# Substitutions in a minibinder against a Sinomonas metallopeptidase family protein

Target, a metallopeptidase family protein from Sinomonas: MPAILPGSRTRGERFEDWVLDSADRLQEIRGNELEGVEYVVEEIPPGLEQILREGGRPPQGSVTRPTREEPARITVYRRVVETEAPSASEAQDLVHDVVVEYTAALLNVAPETLDPYYRGYR

Starting binder: VKEIERRLFELVRRILREFREERGGRRFSEEELDEIKDAAYRRIREEVKALAREDGDPEEIEELMRKVAFMIPLLFAAEFRRRERRR

This is the structural model for those sequences.
Amino acid sequence: MPAILPGSRTRGERFEDWVLDSADRLQEIRGNELEGVEYVVEEIPPGLEQILREGGRPPQGSVTRPTREEPARITVYRRVVETEAPSASEAQDLVHDVVVEYTAALLNVAPETLDPYYRGYR
Amino acid sequence: VKEIERRLFELVRRILREFREERGGRRFSEEELDEIKDAAYRRIREEVKALAREDGDPEEIEELMRKVAFMIPLLFAAEFRRRERRR
Repeated sequence: MPAILPGSRTRGERFEDWVLDSADRLQEIRGNELEGVEYVVEEIPPGLEQILREGGRPPQGSVTRPTREEPARITVYRRVVETEAPSASEAQDLVHDVVVEYTAALLNVAPETLDPYYRGYR
Repeated sequence: VKEIERRLFELVRRILREFREERGGRRFSEEELDEIKDAAYRRIREEVKALAREDGDPEEIEELMRKVAFMIPLLFAAEFRRRERRR
């Protein structure tokens, strides 16, 4: 039964690590602007079935504005990103672009001003 | 255009629900989930082809197949992974 090695990561855990690594990189660059921002991963976005029923594209992430009780939050939707990535090897780069895009949306800036290596969806 | 996308959505959802109902509330390994997804994809492909013959446009058929390929992983995750959870 012990087919799982110590230190092995699930695909979900690896995905979460990619999101957090990207967030850490951005916070090193823009620390005081991103103070307290939470980065989380969820499997699918809310309303997925309705979006697909209407022929729309589900979002790769979302921004939740801060309140008095909760910090700003950037959510990345794992299943959407994985479905849109051209390959598993390119999924990590797509995760970074998604984190940059939604962090830029939170800050109301262009993604390129936040990360000069940003190349859009790809 | 939008009517076709709605029909595809309903087709995919119906077939995925049939596969899940056939298997009940069983817990699945990742390998079992992959096998179920592949089988569902093949069944969905067959029904999309039958639907597309109703429309008669080969180029639209290929576009429909691209939409199907996009829908299946997402709807499968919503249907199978959420419902397979046990406390």

Every structure and binding outcome described here is a computational prediction rather than a measurement.

## 1. F9->Q

The substitution F9->Q, in binder helix 1, is predicted to be very harmful relative to the starting design, which remains the reference. F9 lies against target E49, L52 and R53, whereas the mutant cannot be placed on the target with confidence. An aromatic ring can cover a leucine and the aliphatic stems of charged neighbors, and the smaller, polar glutamine is probably a poor substitute.

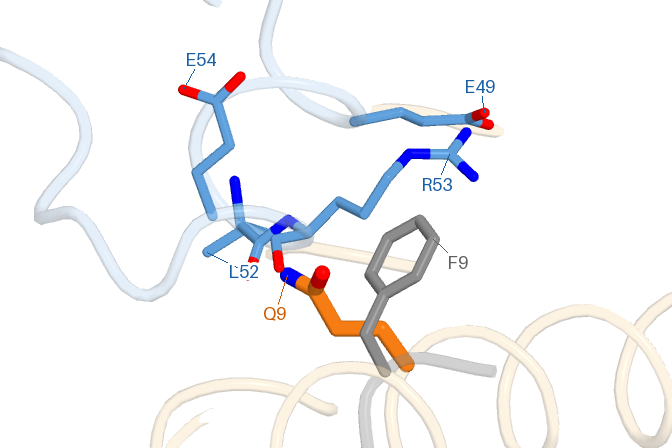
F9->Q, superposed on the reference pose, with target E49, L52, R53 and E54 (old side chain gray, new side chain orange, target residues blue). Each close-up shows one of several predicted models, with close polar atoms joined by dashes; only those that persist from model to model count as bonds in the text.

## 2. L75->M and A78->G

With L75->M and A78->G in helix 3, predicted affinity is far lower, and the reference is unchanged. Binder L75 contacts target L52, and A78 grazes target I44 and L48. No reliable pose emerges for the mutant. Methionine is more flexible than leucine and glycine tends to destabilize helices, so either could loosen this nonpolar patch.

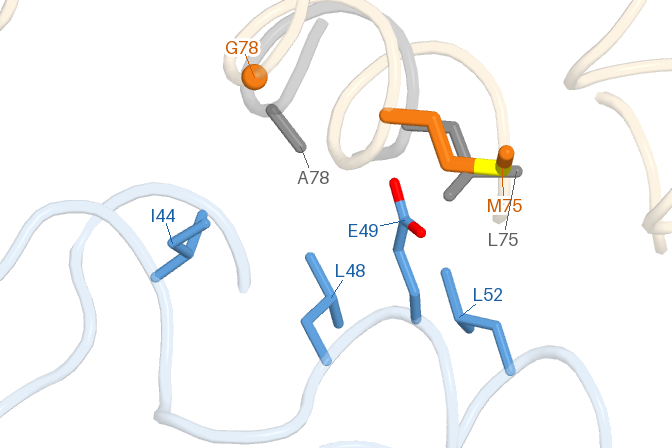
L75->M and A78->G with target I44, L48, E49 and L52.

## 3. A77->N

A77->N, in helix 3, is expected to hurt greatly and is not retained. Binder A77 rests against target R79, and the mutant's binding mode is uncertain. Asparagine is larger, more polar and less suited to a helix, which suggests that this close approach to the arginine favors a compact side chain.

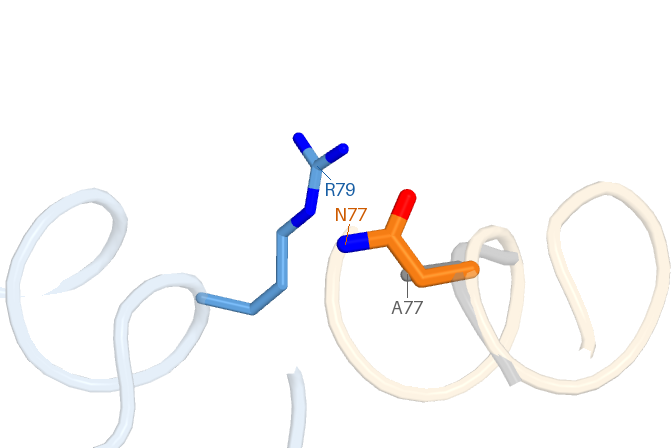
A77->N, superposed on the reference pose, with target R79.

## 4. L74->Q and A77->N

Combining L74->Q with A77->N in helix 3 gives a mutant far inferior by the score, so the reference stands. Binder L74 nestles among target L48, L52, R79 and V80, a largely nonpolar setting where an amide would be costly to bury. The mutant has no dependable pose, but A77->N does that alone, so the effect of glutamine cannot be read separately.

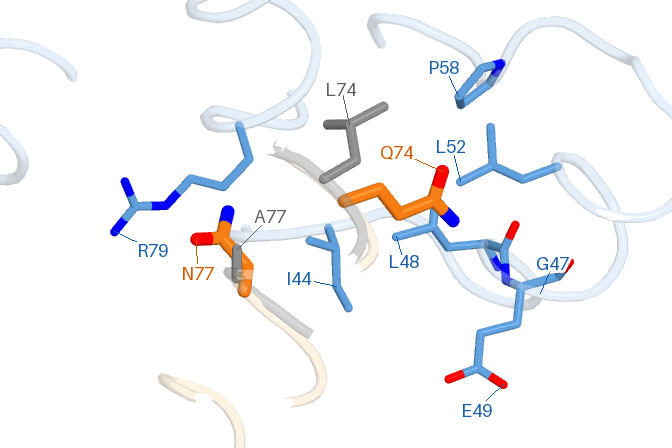
L74->Q and A77->N, superposed on the reference pose, with target I44, G47, L48, E49, L52, P58 and R79.

## 5. I44->A and R81->L

I44->A in helix 2 and R81->L in helix 3 are together predicted to be helpful, and this mutant becomes the reference. Binder R81 presses against target R79, bringing positive charges together, while L81 only brushes it. Binder position 44 has no stable target contact with either side chain. Elsewhere, binder E30 gains a contact with target R11. Relief of repulsion is a plausible explanation, although neither substitution is tested alone.

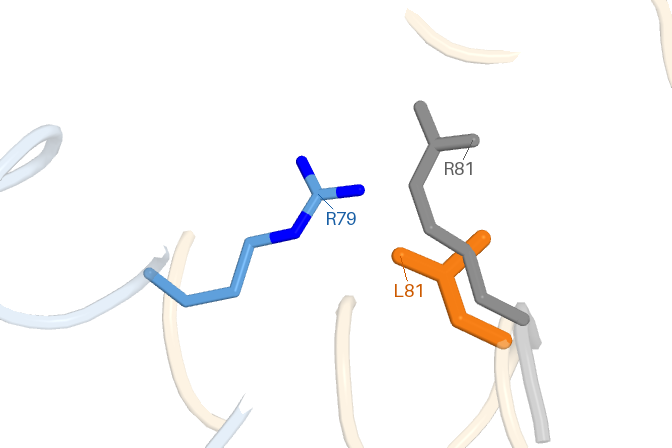
R81->L with target R79.

## 6. F70->E and L74->I

The helix 3 pair F70->E and L74->I is expected to hurt severely and is discarded. In the reference, binder F70 covers target L52, P58 and T83, while L74 meets target L48, L52, R79 and V80. The mutant cannot be docked reliably. Glutamate would put a charge on a mostly nonpolar surface, and isoleucine branches closer to the backbone than leucine does. Either change could spoil the fit.

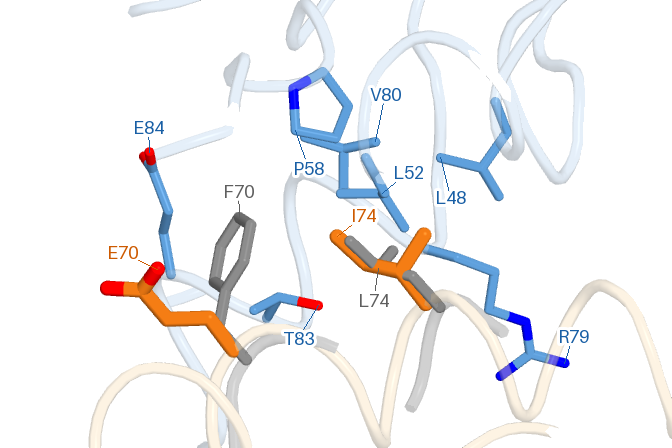
L74->I and F70->E with target L48, L52, P58, R79, V80, T83 and E84.

## 7. F9->E and E10->Q

For F9->E with E10->Q, both in helix 1, predicted affinity is much lower, and the reference is kept. The modelled complex is too uncertain to assign new contacts. The mutant lacks both the ring that covers target E49, L52 and R53 and the charge with which binder E10 forms a salt bridge to target R53. Given the result of F9->Q, losing the ring may be sufficient.

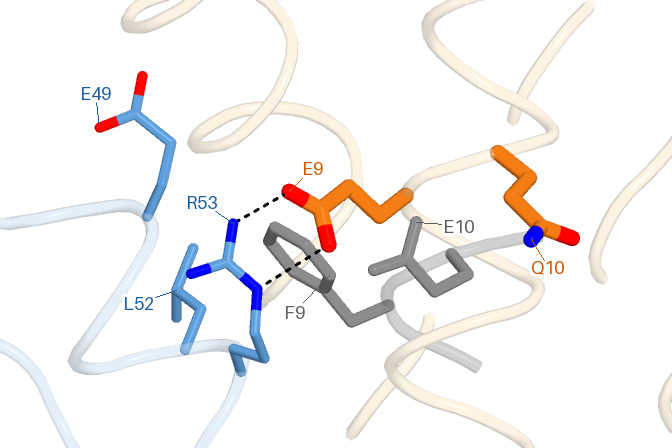
F9->E and E10->Q with target E49, L52 and R53.

## 8. R13->V and F19->L

R13->V and F19->L, in helix 1, yield a mutant that is superior by the score, and both are carried forward. Binder R13 only skims target E49 in the reference, and V13 makes no lasting target contact. Neither side chain at position 19 engages the target, and binder E30 loses its contact with target R11. These contacts do not explain the gain. R13 sits near target R53 in the starting design, so removing positive charge may contribute.

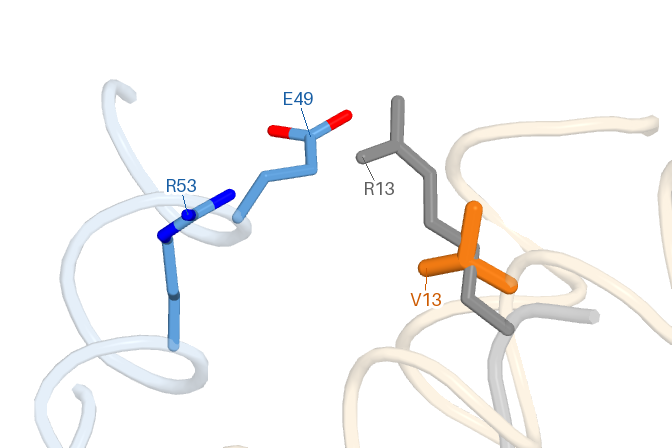
R13->V with target E49 and R53.

## 9. L33->E

L33->E, in helix 2, is expected to help greatly, and the mutant becomes the reference. Binder L33 has no persistent target contact, but E33 forms a salt bridge with target R79. Binder E30 also settles against target T10 and R11 and gains a hydrogen bond to the R11 backbone. This single substitution accounts for the gain, probably by supplying a countercharge for R79 and drawing helix 2 into the interface.

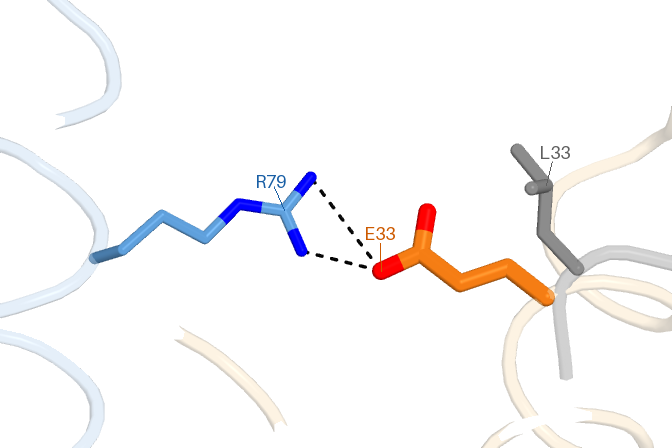
L33->E with target R79, the old binder superposed on the new pose.

## 10. F70->L and F76->L

Together, F70->L and F76->L in helix 3 are predicted to be very harmful, and neither is retained. Binder F70 spans target P58 and T83 in the current reference, whereas L70 reaches only T83. The light contact of binder F76 with target R79 disappears.

Binder P73 and L81 gain contacts with target T83 and I44, respectively, but helix 2 loses part of its hold. Binder E30 gives up target T10 and its hydrogen bond to the R11 backbone, and binder D34 loses a salt bridge to R11. The smaller side chains may alter how the helices sit together.

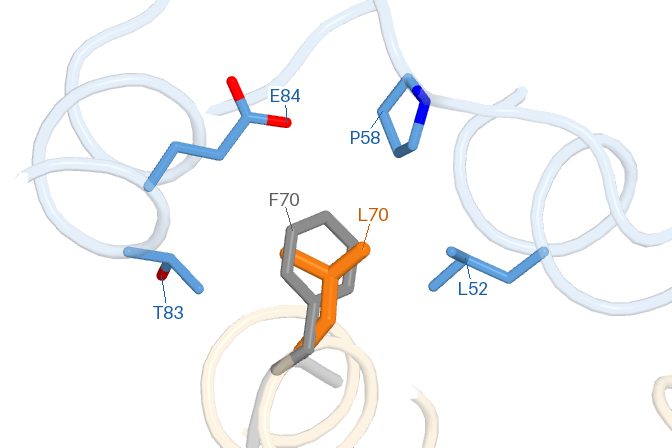
F70->L with target L52, P58, T83 and E84.

## 11. E5->A and F76->L

With E5->A in helix 1 and F76->L in helix 3, predicted affinity is lower, so the reference stays. Binder E5 lies against target G55, while A5 only grazes target L52 through G55. L76 again misses target R79. Binder F70, P73 and L81 pick up contacts, but the salt bridge from binder E30 to target R11 is lost, as is the contact of binder R82 with target I44. Both mutants carrying F76->L lose interactions with R11, hinting that the ring helps position helix 2.

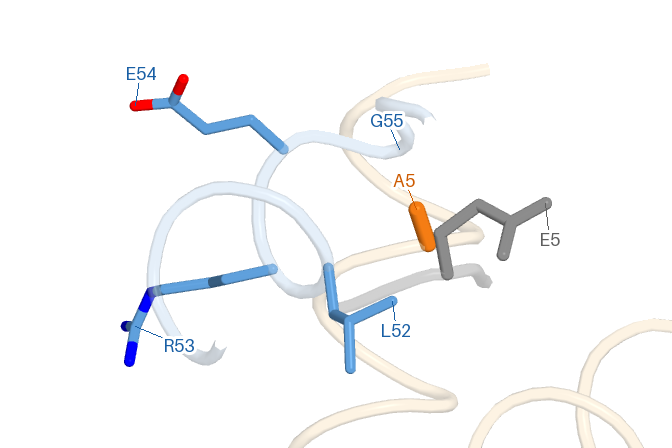
E5->A with target L52, R53, E54 and G55.

## 12. L74->P and L75->N

L74->P with L75->N, in helix 3, is far inferior by the score and is set aside. These binder leucines both contact target L52, and L74 also reaches target L48, R79 and V80. No trustworthy pose is found without them. Proline probably distorts the helix, while asparagine offers a polar group to a nonpolar patch.

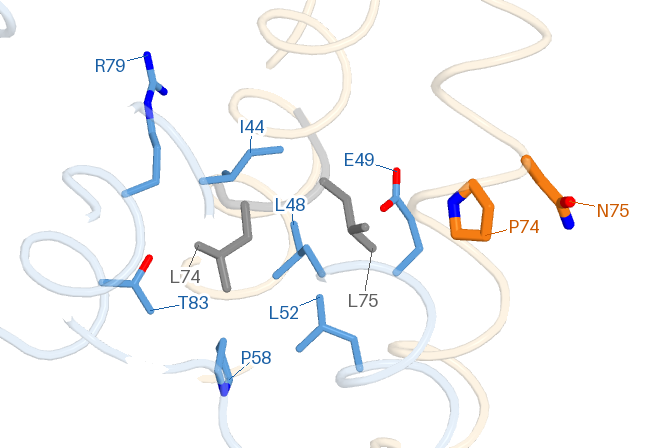
L74->P and L75->N, superposed on the reference pose, with target I44, L48, E49, L52, P58, R79 and T83.

## 13. L74->I and L75->V

At the same binder positions, L74->I and L75->V are expected to hurt greatly, leaving the reference in place. I74 keeps target L48 and R79 but loses L52 and V80, and V75 makes only glancing contact with L52. Binder R82 also loses its contact with target I44 and its salt bridge to target E49. Both new residues are nonpolar but beta-branched, so shape and helix preference appear to matter as well as hydrophobicity.

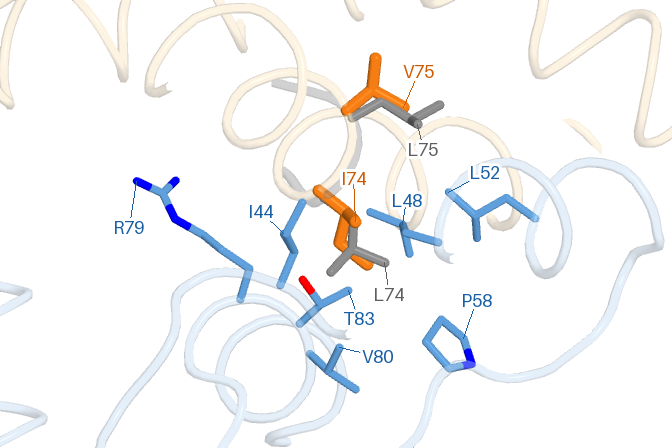
L74->I and L75->V with target I44, L48, L52, P58, R79, V80 and T83.

## 14. E5->T and E31->D

E5->T in helix 1 and E31->D in helix 2 are predicted to be harmless, but offer no clear gain and are not adopted. T5 trades the contact of E5 with target G55 for light ones with target L52, R53 and G55. Binder position 31 stays out of the interface, and binder F70 gains target L52. The contact with G55 seems dispensable.

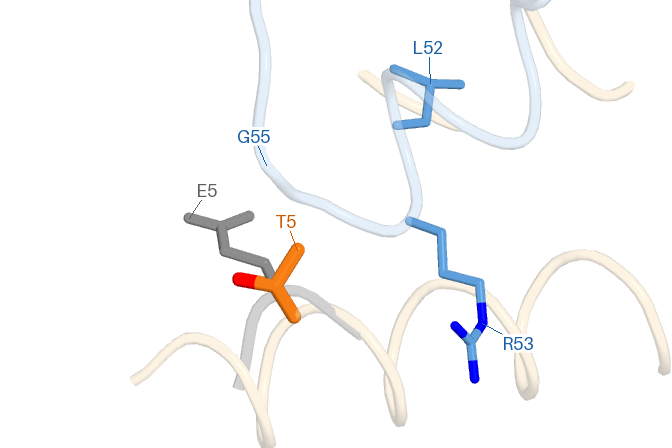
E5->T with target L52, R53 and G55.

## 15. K67->Q

K67->Q, in helix 3, leaves predicted affinity about the same, and the reference is retained. Neither side chain contacts the target consistently, which probably explains why the charge matters little. A new contact between binder M71 and target L52 brings no evident benefit.

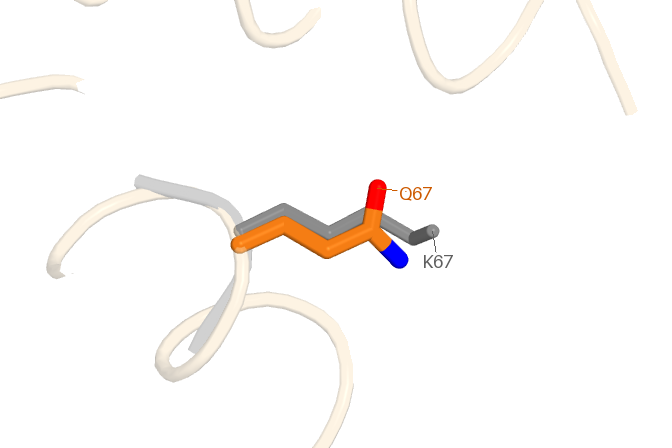
K67->Q, with no target residue close enough to be drawn.

## 16. E5->A and F70->L

E5->A in helix 1 with F70->L in helix 3 is level with the reference by the score and does not replace it. As before, A5 skims target L52 through G55, and L70 keeps target T83 but not P58. Binder R6 gains a backbone-to-backbone hydrogen bond with target R53, while binder R82 loses target I44. Since these substitutions are tolerated together, F76->L is the likelier cause of the losses in mutants 10 and 11, though it is never tested alone.

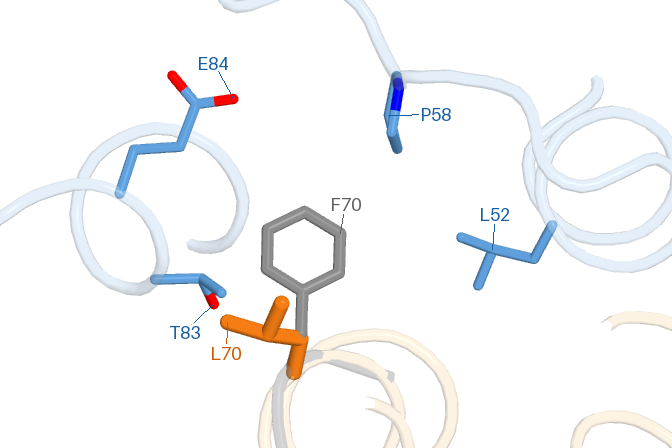
F70->L with target L52, P58, T83 and E84.

## 17. E33->R and R82->W

The combination of E33->R in helix 2 and R82->W in helix 3 is predicted to be highly harmful and is dropped. R33 replaces the salt bridge to target R79 with a positive charge near both target R11 and R79, and binder E30 loses contacts with target T10 and R11. W82 keeps neither the contact of R82 with target I44 nor its salt bridge to target E49, although binder A78 now meets E49. Repulsion at position 33 fits the benefit of glutamate there, but both substitutions remove a charge pair and either may contribute.

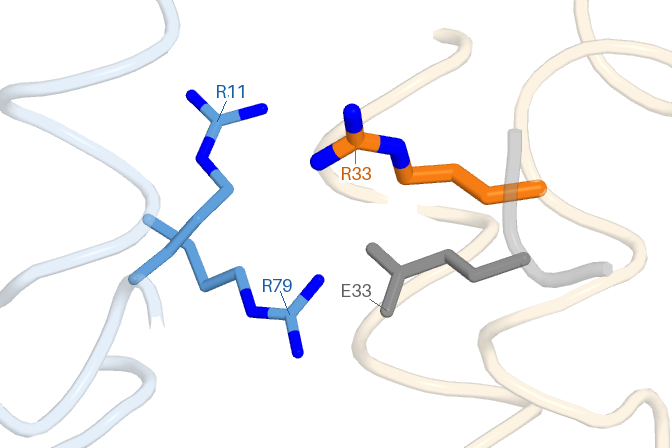
E33->R with target R11 and R79.

## 18. F9->D and L74->Y

For F9->D in helix 1 with L74->Y in helix 3, predicted affinity is far lower, and the reference holds. The binder adopts a different pose, in which D9 has none of the contacts of F9 with target E49, L52 and R53. Y74 retains target L48, R79 and V80 and adds P58 and T83, but loses L52. The absence of F9, the bulk of tyrosine or both may drive the shift.

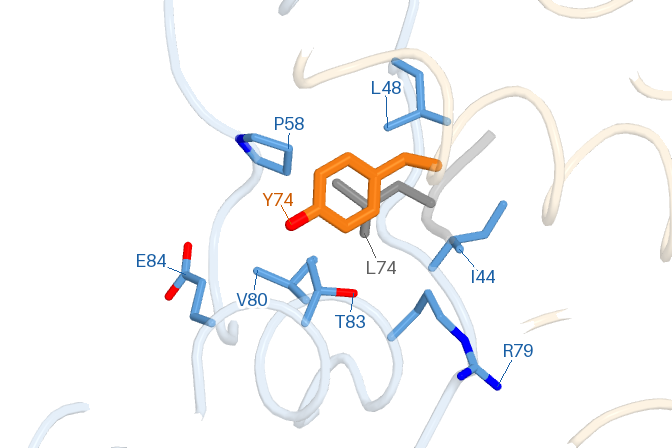
L74->Y with target I44, L48, P58, R79, V80, T83 and E84.

## What the predictions favor

The best design is mutant 9, which carries R13->V, F19->L, L33->E, I44->A and R81->L. It is far superior to the starting design by the score, and its interface is predicted with confidence.

Final binder: VKEIERRLFELVVRILRELREERGGRRFSEEEEDEIKDAAYRRAREEVKALAREDGDPEEIEELMRKVAFMIPLLFAAEFLRRERRR

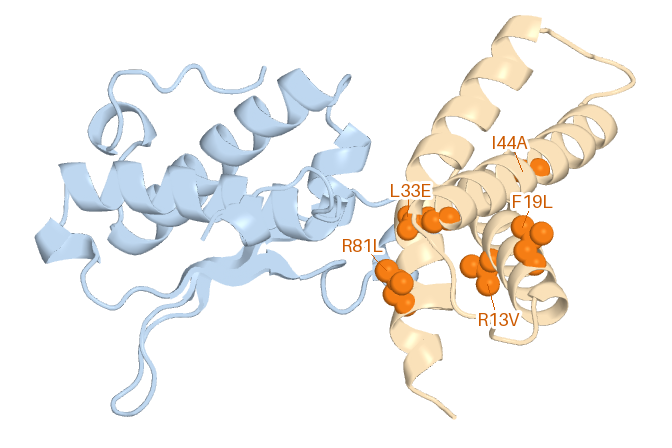
The whole final complex, with the target pale blue, the binder pale orange and side chains that differ from the start as orange spheres.

The predictions favor nonpolar coverage of the target surface around L48, L52 and V80. The binder supplies this with phenylalanine at 9 and leucines at 74 and 75, while a small alanine at 77 fits against target R79. Position 70 covers target T83 and accepts leucine in at least one context. F76 appears worth keeping despite its marginal target contact.

Around this core, the predictions favor complementary charges. The clearest case is binder E33 opposite target R79. Binder E30 and D34 pair with target R11, binder E10 with target R53, and binder R82 with target E49. Binder positions 5, 31 and 67 tolerate the substitutions tried in at least one mutant each.

The changes to avoid are polar replacements at binder positions 9 and 77, polar, beta-branched or helix-breaking residues at the 74 and 75 pair, and probably added positive charge facing target R11 and R79.